# Designing a minibinder against a DUF7793 protein

The target is a DUF7793 domain-containing protein from a Flavobacteriales bacterium.

Target sequence: MEQQETRSALVQRVSADLVVCRYKPGAVVDAGSIKENLQARLEFHGSEPYGVVGIFPEDVEFDMSVLDKDHYTKPVLTDVTQVLALVAHGELFDTIARMYLAMHPTKFASQVFRMEHDAFFWVNSRISEWHEKNSTGEARRVLG

Starting binder: MRLRFSGLSREQRREYLEVIARFLARNPGTRVVLSIDDDDDDDEEEFARDAREIFEKYRNRRNQ

Modelled complex:
Amino acid sequence: MEQQETRSALVQRVSADLVVCRYKPGAVVDAGSIKENLQARLEFHGSEPYGVVGIFPEDVEFDMSVLDKDHYTKPVLTDVTQVLALVAHGELFDTIARMYLAMHPTKFASQVFRMEHDAFFWVNSRISEWHEKNSTGEARRVLG
Amino acid sequence: MRLRFSGLSREQRREYLEVIARFLARNPGTRVVLSIDDDDDDDEEEFARDAREIFEKYRNRRNQ
């Protein structure tokens, strides 16, 4: 299991298909900490897409400047991110997270959840759908 | 929950304060701490004044 600890979070590849970014108690969510955590994901091996669950504690500190820009601008990030679930344990952060996603639509499916269990269920369901399509769908192979 | 207002223009800060104020008016049990990460005392006073103005506007909405 690959993992990296940043100042704000533990970023873990819990399986080939799933990355969990769990913010620490009292973590500050700002442009810098987001960049660090996204960079940590890029150091994981492999190029196949995976689902991401980002989990924020109740006592998170949030920098409102995060809302000003799209943090998923690098093509490599959008290529490896199949789905994104954000877990917001409070109503205000839930509102802020939903506002962020509305302001900065992603190319991949993204959703905000209040409970970790619901987020994992949703992400795993999307991953299963992707595997089912990949195993039964038409695959154009470039033989090279 | 703590919200920081760093690296934002006054107009952007006021816009986000409006969103927060509207949310708090609909959710009166929610507590939030607001701060600004700025070394300029005038900027901190401006932020505090703007926050009081906007929050008071929405705090009294039932009395209108």

All structures and binding outcomes here are computed predictions, not laboratory measurements.

## Round 1

Problem: How do the binder mutations R2I, L3Y and V19R affect the starting design?

Solution: Predicted binding is far weaker, so the starting design remains the incumbent, the best so far. Its R2 pairs backbones with target F62, L3 nestles among target F62, M64 and I96, and V19 touches target M99. The variant cannot be placed reliably, but added bulk and charge may suit these nonpolar contacts poorly.

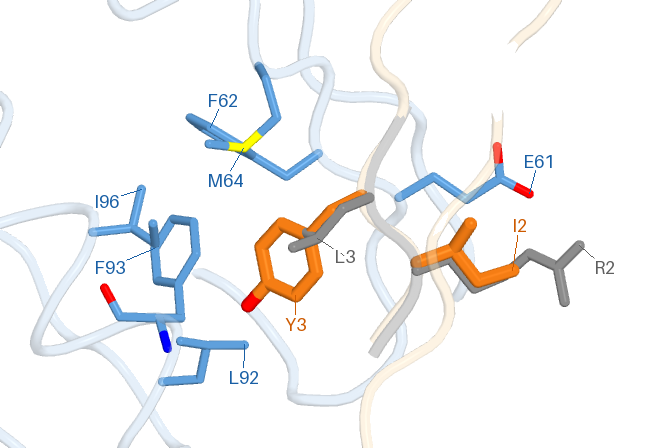
L3Y and R2I near target E61, F62, M64 and I96, with old side chains gray, new ones orange and target residues blue. These views use one predicted model apiece and draw its polar contacts as dashes; a bond that most other predictions lack is treated as absent in the text.

## Round 2

Problem: What follows from R2Q, L8V and Y16E?

Solution: Predicted affinity is much lower, with no dependable model of the complex. In the incumbent, L8 touches target M64 and S65, while Y16 lies against target M64 and L67 and hydrogen-bonds to D68. Glutamate lacks the ring and may repel that aspartate.

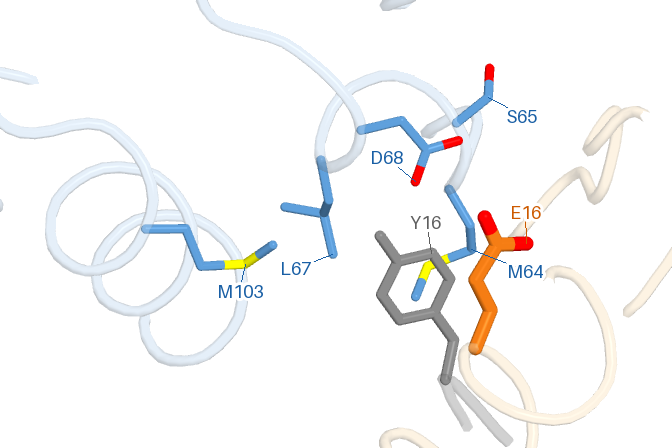
Y16E beside target M64, L67 and D68.

## Round 3

Problem: How does the binder fare with L3I, Y16A and F23A?

Solution: These mutations are predicted to destabilize the complex greatly. I3 trades target F62 and I96 for L92, A16 retains only target M64, and A23 keeps target T95 while losing E91 and L92. Removing the aromatic rings probably costs more than new contacts from binder M1 and N27 recover.

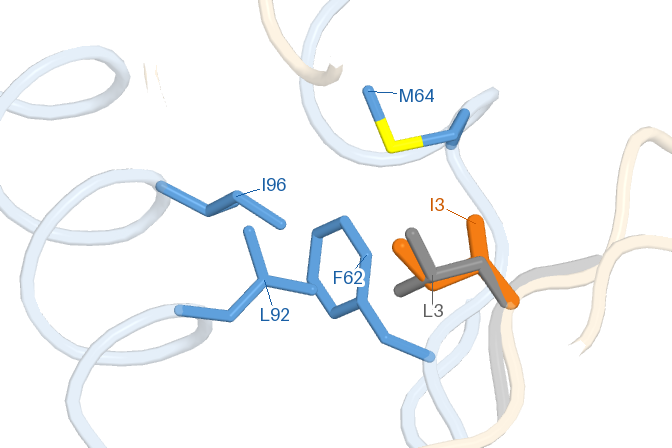
L3I among target F62, M64, L92 and I96.

## Round 4

Problem: What do L3R, R4G and F23Y do?

Solution: Predicted binding is much weaker, and the binder sits differently. Y23 still meets target E91 and L92, but R3 leaves the hydrophobic patch and only grazes target D70 and T73. G4 loses arginine's salt bridges to target E61 and D63, along with the backbone pairing, suggesting that the first strand has lost its anchor.

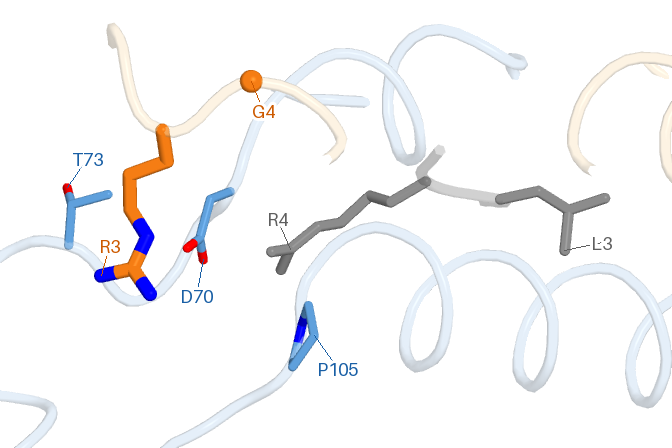
R4G and L3R near target D70, T73 and P105, with the old binder laid onto the new pose.

## Round 5

Problem: What is the effect of M1Q, S6H and Y16H?

Solution: The set is expected to reduce affinity sharply. The incumbent's M1 rests on target L92 and F93, while its S6 and Y16 hydrogen-bond to target D63 and D68, respectively. Glutamine is more polar than methionine, and the histidines may not reproduce those bonds, though no trustworthy structure emerges to check this.

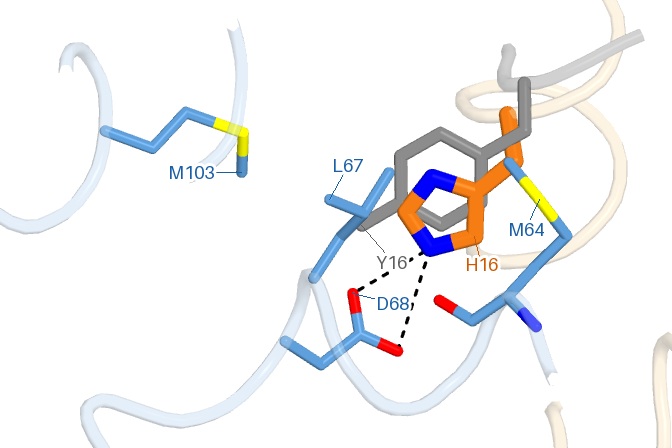
Y16H with target M64, L67 and D68.

## Round 6

Problem: How do M1L, R2H and F23Y compare with the incumbent?

Solution: Predicted affinity is lower. L1 and H2 preserve the earlier contacts and add backbone hydrogen bonds to target E58 and V60. However, Y23 loses target T95, and binder R4 no longer lies against target D63. Those losses may outweigh the longer strand pairing.

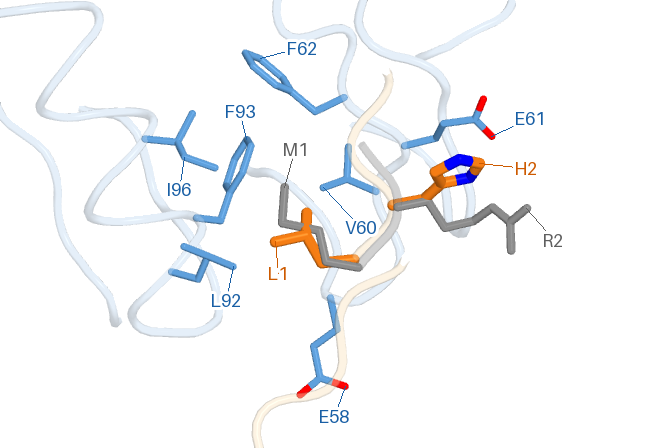
M1L and R2H near target E58, V60, E61, L92 and F93.

## Round 7

Problem: What happens with R2K, L3R and R4E?

Solution: Computed binding is far weaker, and the binder's placement is uncertain. R2K conserves charge, but L3R puts a charge where leucine met hydrophobic side chains. R4E probably turns attraction to target E61 and D63 into repulsion.

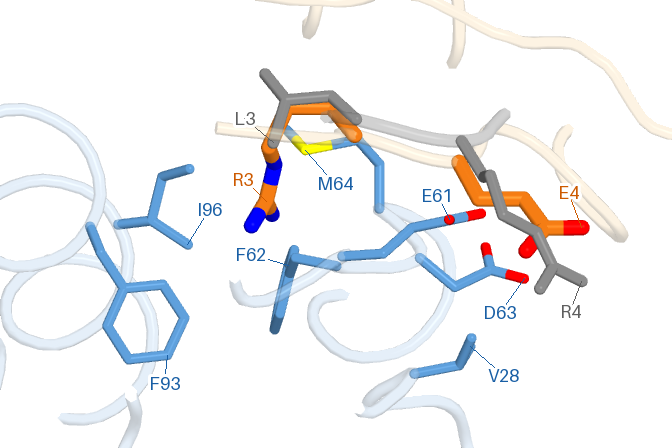
R4E and L3R laid onto the earlier design's pose, near target E61, F62, D63 and M64.

## Round 8

Problem: Where do L3M, R4G and I20L lead?

Solution: Predicted affinity is far lower, with no reliable bound structure. L3M and I20L stay hydrophobic, and I20 only skims target M64. R4G is a plausible cause, since glycine cannot form salt bridges and tends to loosen strands, but its effect is not isolated.

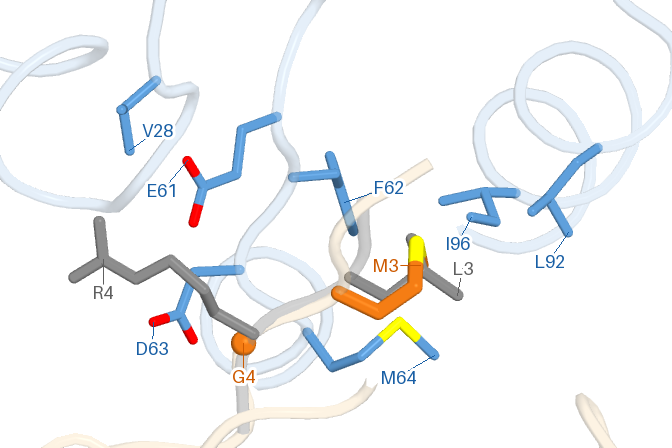
R4G and L3M beside target E61, F62, D63 and M64.

## Round 9

Problem: What changes with F23H, N27H and E44I?

Solution: Predicted binding is stronger, and all three mutations enter the incumbent. H23 keeps a ring against target E91 and L92 and now hydrogen-bonds to T95. H27 rests on target E91, which asparagine hardly reached. Histidine may suit this partly polar surface, although E44I could contribute despite making no lasting target contact.

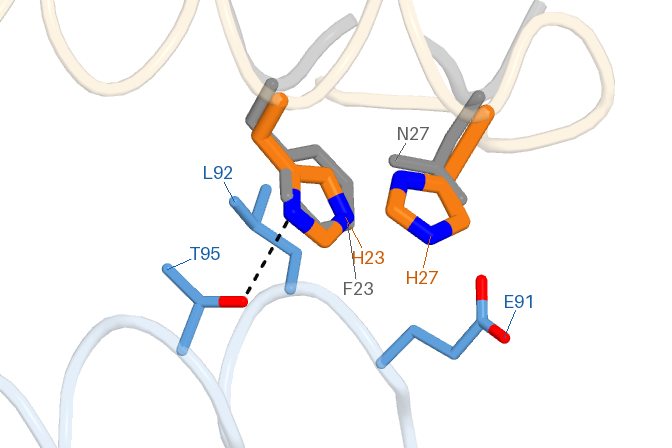
F23H and N27H near target E91, L92 and T95.

## Round 10

Problem: How does this incumbent respond to R4Q, H27T and V32S?

Solution: The combination is predicted to destabilize the complex severely. Q4 keeps the backbone pairing but loses the incumbent's salt bridges to target D30 and D63, and binder S6 loses its bond to target D63. T27 and S32 scarcely reach target E91 and L92, which their predecessors contacted. Backbone pairing apparently cannot compensate.

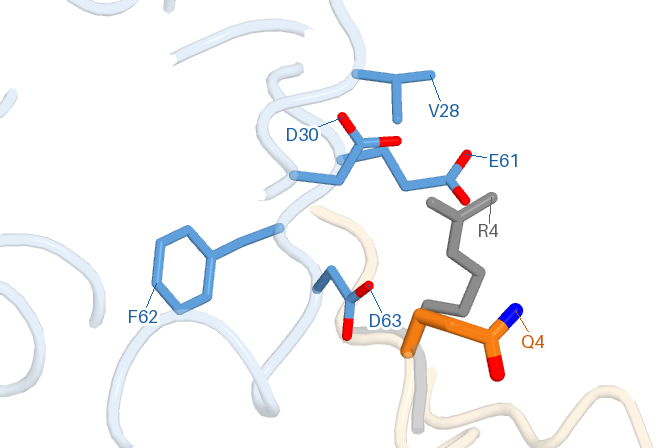
R4Q with target D30, E61 and D63.

## Round 11

Problem: What results from Y16F, V19F and H23L?

Solution: Predicted binding is much weaker. F16 gains contact with target M99 and F19 with target T95, but the hydrogen bonds from Y16 to target D68 and from H23 to target T95 disappear. Extra hydrophobic surface seems a poor substitute for these polar interactions.

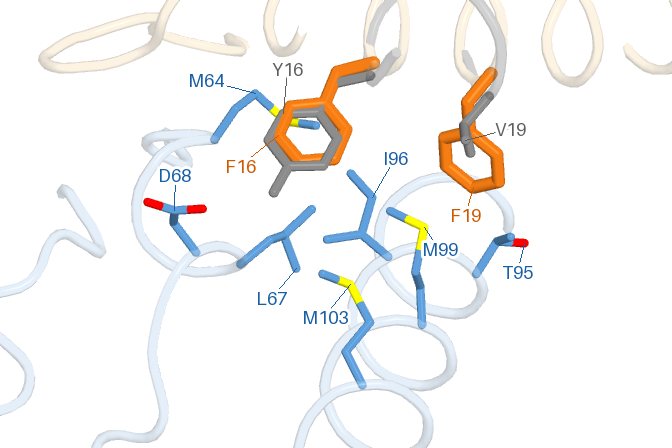
Y16F and V19F near target M64, D68, T95 and M99.

## Round 12

Problem: How do L3Y, L8N and Y16K affect binding?

Solution: They are expected to reduce affinity. Y3 keeps leucine's partners and adds target L92. N8 hydrogen-bonds to target D68 and K16 forms a salt bridge with it, but N8 leaves target M64 and S65, and K16 leaves target L67. Binder H23 also loses its hydrogen bond, and H27 its contact with target E91. The losses apparently dominate.

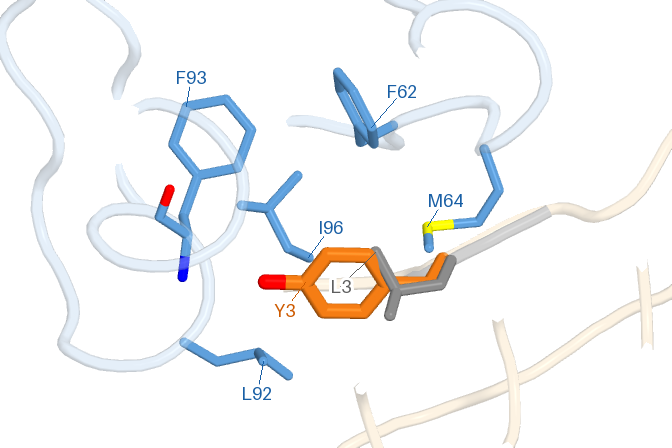
L3Y among target F62, M64, L92 and I96.

## Round 13

Problem: What comes of M1Q, F5Y and I20V?

Solution: Modelled affinity is far lower. Q1 keeps target F93 but gives up L92, while hydrogen-bonding to the backbone of target E58. Y5 still contacts target M64, and V20 remains at its fringe. Added polarity beside nonpolar residues may be costly, but the contacts do not explain so large a drop.

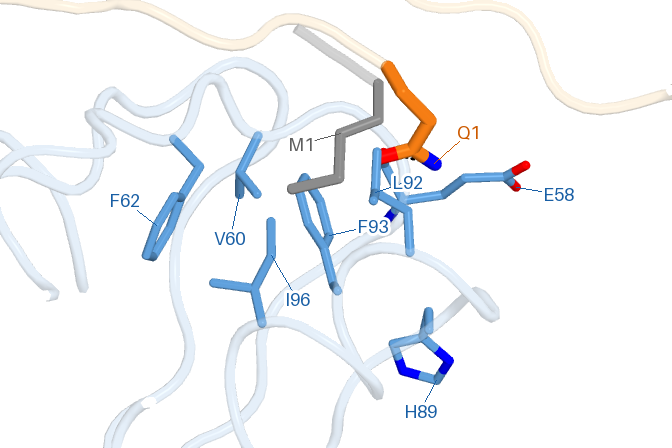
M1Q near target E58, L92 and F93.

## Round 14

Problem: What do R2M, R4F and L8N bring?

Solution: Predicted binding is weaker. M2 preserves arginine's contacts, while N8 exchanges target M64 for a hydrogen bond to D68. F4 spreads across target V28, E61 and D63 and keeps the backbone pairing, but its ring may only partly offset the lost salt bridges.

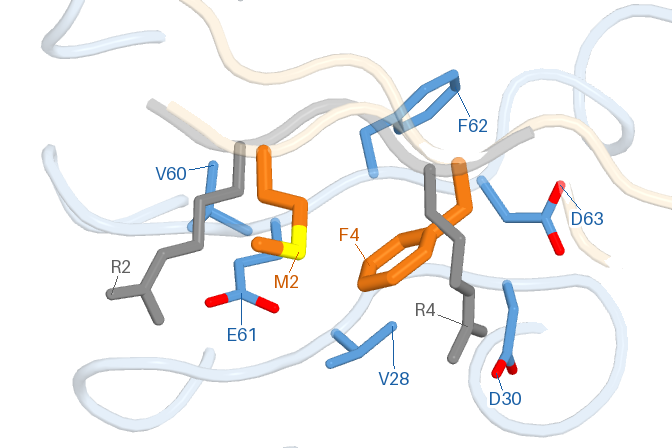
R4F and R2M beside target V28, D30, E61 and D63.

## Round 15

Problem: How does a variant with L3I, R4D and H23R fare?

Solution: Its predicted affinity is much lower, and no credible binding arrangement emerges. D4 would probably repel target D30 and D63, which R4 attracts. L3I reshapes a hydrophobic contact and H23R removes the ring beside target E91 and L92, so either may add to the loss.

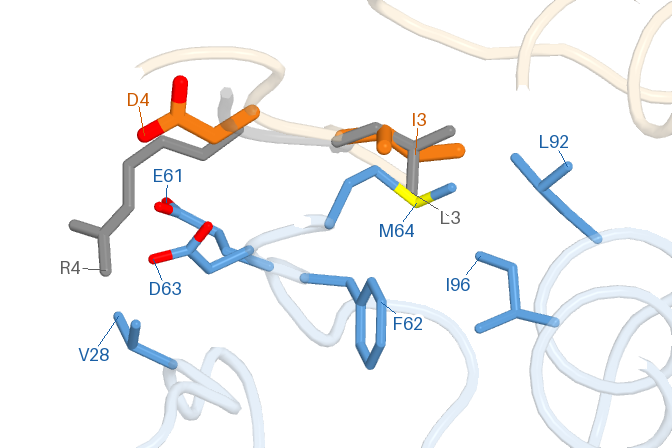
R4D and L3I with target E61, F62, D63 and M64.

## Round 16

Problem: What is the outcome of M1L, R2E and Y16R?

Solution: A large reduction in affinity is expected. L1 adds contact with target V60, and R16 replaces tyrosine's hydrogen bond to target D68 with a salt bridge. E2 extends the backbone pairing but brings negative charge close to target E61. That repulsion, the missing ring or both may be responsible.

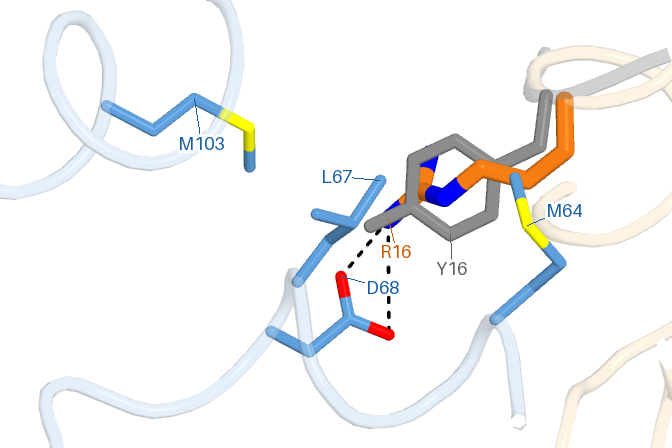
Y16R near target M64, L67 and D68.

## Round 17

Problem: What happens with S35T, F55I and R61L?

Solution: These mutations are predicted to stabilize the complex, and all three join the incumbent. None of these positions, in the second strand and second helix, steadily touches the target before or after. Binder T30 does gain contact with target L92, so a subtle adjustment of the fold is a possible explanation.

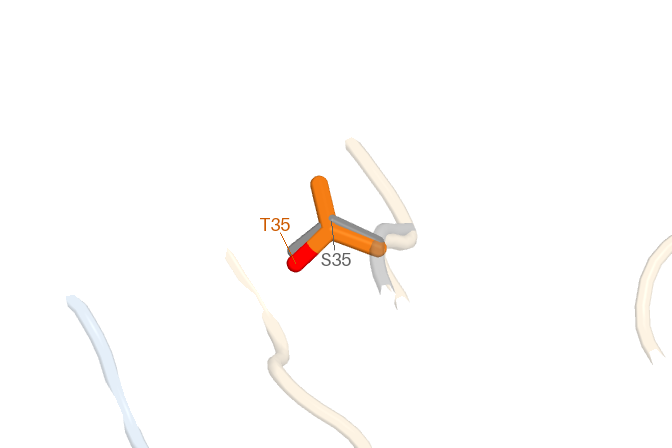
S35T, with no target residue close enough to be drawn.

## Round 18

Problem: How do M1G, R4D and F5I affect this incumbent?

Solution: Predicted binding is far weaker, leaving the bound structure unresolved. G1 has no side chain to offer target L92 and F93, and I5 replaces the ring against target M64. D4 likely repels target D30, E61 and D63, all salt-bridge partners of the incumbent's R4.

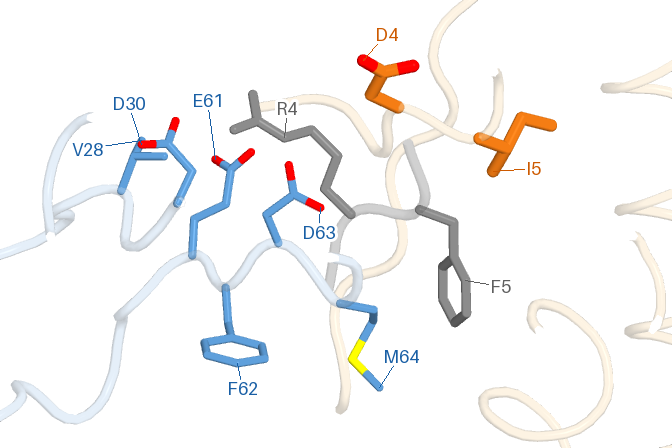
R4D and F5I laid onto the earlier design's pose, near target D30, E61, D63 and M64.

## Round 19

Problem: What follows from E11R, D42A and Y58W?

Solution: Predicted affinity is essentially unchanged, and the incumbent stays. Neither the old nor the new residues at these helical positions make lasting target contact, which is consistent with a neutral result.

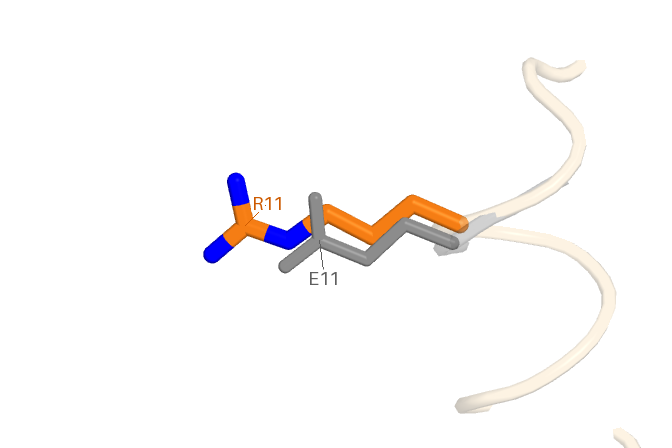
E11R, with no target residue near enough to show.

## The final design

The best design carries F23H, N27H and E44I from round 9, plus S35T, F55I and R61L from round 17. Its predicted binding is stronger than the starting design's, and its interface is modelled with confidence.

Final binder: MRLRFSGLSREQRREYLEVIARHLARHPGTRVVLTIDDDDDDDIEEFARDAREIIEKYRNLRNQ

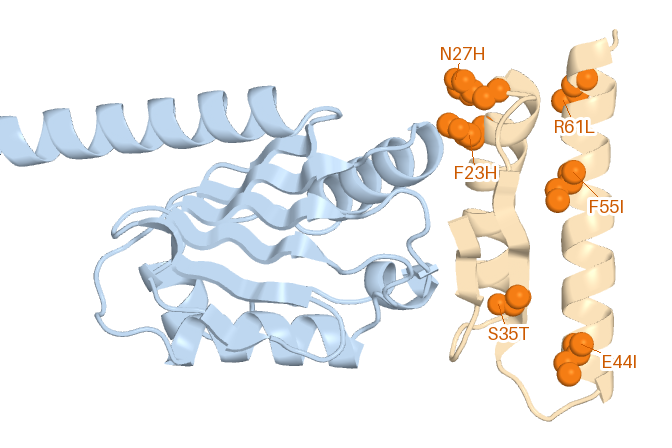
The final complex, with the target pale blue, the binder pale orange and side chains that differ from the start as orange spheres.

## What this target wants from a binder

The predictions favor a first strand that pairs with the backbone of target V60, F62 and M64. Its hydrophobic M1, L3 and F5 cover target F62, M64, L92, F93 and I96, while its positive R2 and R4 face the acidic patch of target D30, E61 and D63. In the following loop, S6 hydrogen-bonds to target D63 and L8 rests against target M64.

In the first helix, the predictions favor Y16, which offers a ring to target M64 and L67 and a hydroxyl to D68, and the small, nonpolar V19 against target M99. Polar rings at binder positions 23 and 27 appear to suit the surface around target E91. In the final model, H27 hydrogen-bonds to that glutamate, though H23's bond to target T95 does not persist. Positions outside the interface can also improve predicted binding.

The predictions disfavor acidic residues at binder positions 2 and 4, loss of R4 or Y16, arginine at position 3, and glutamine or glycine at position 1. Because every round combines mutations, each single-position preference remains an inference.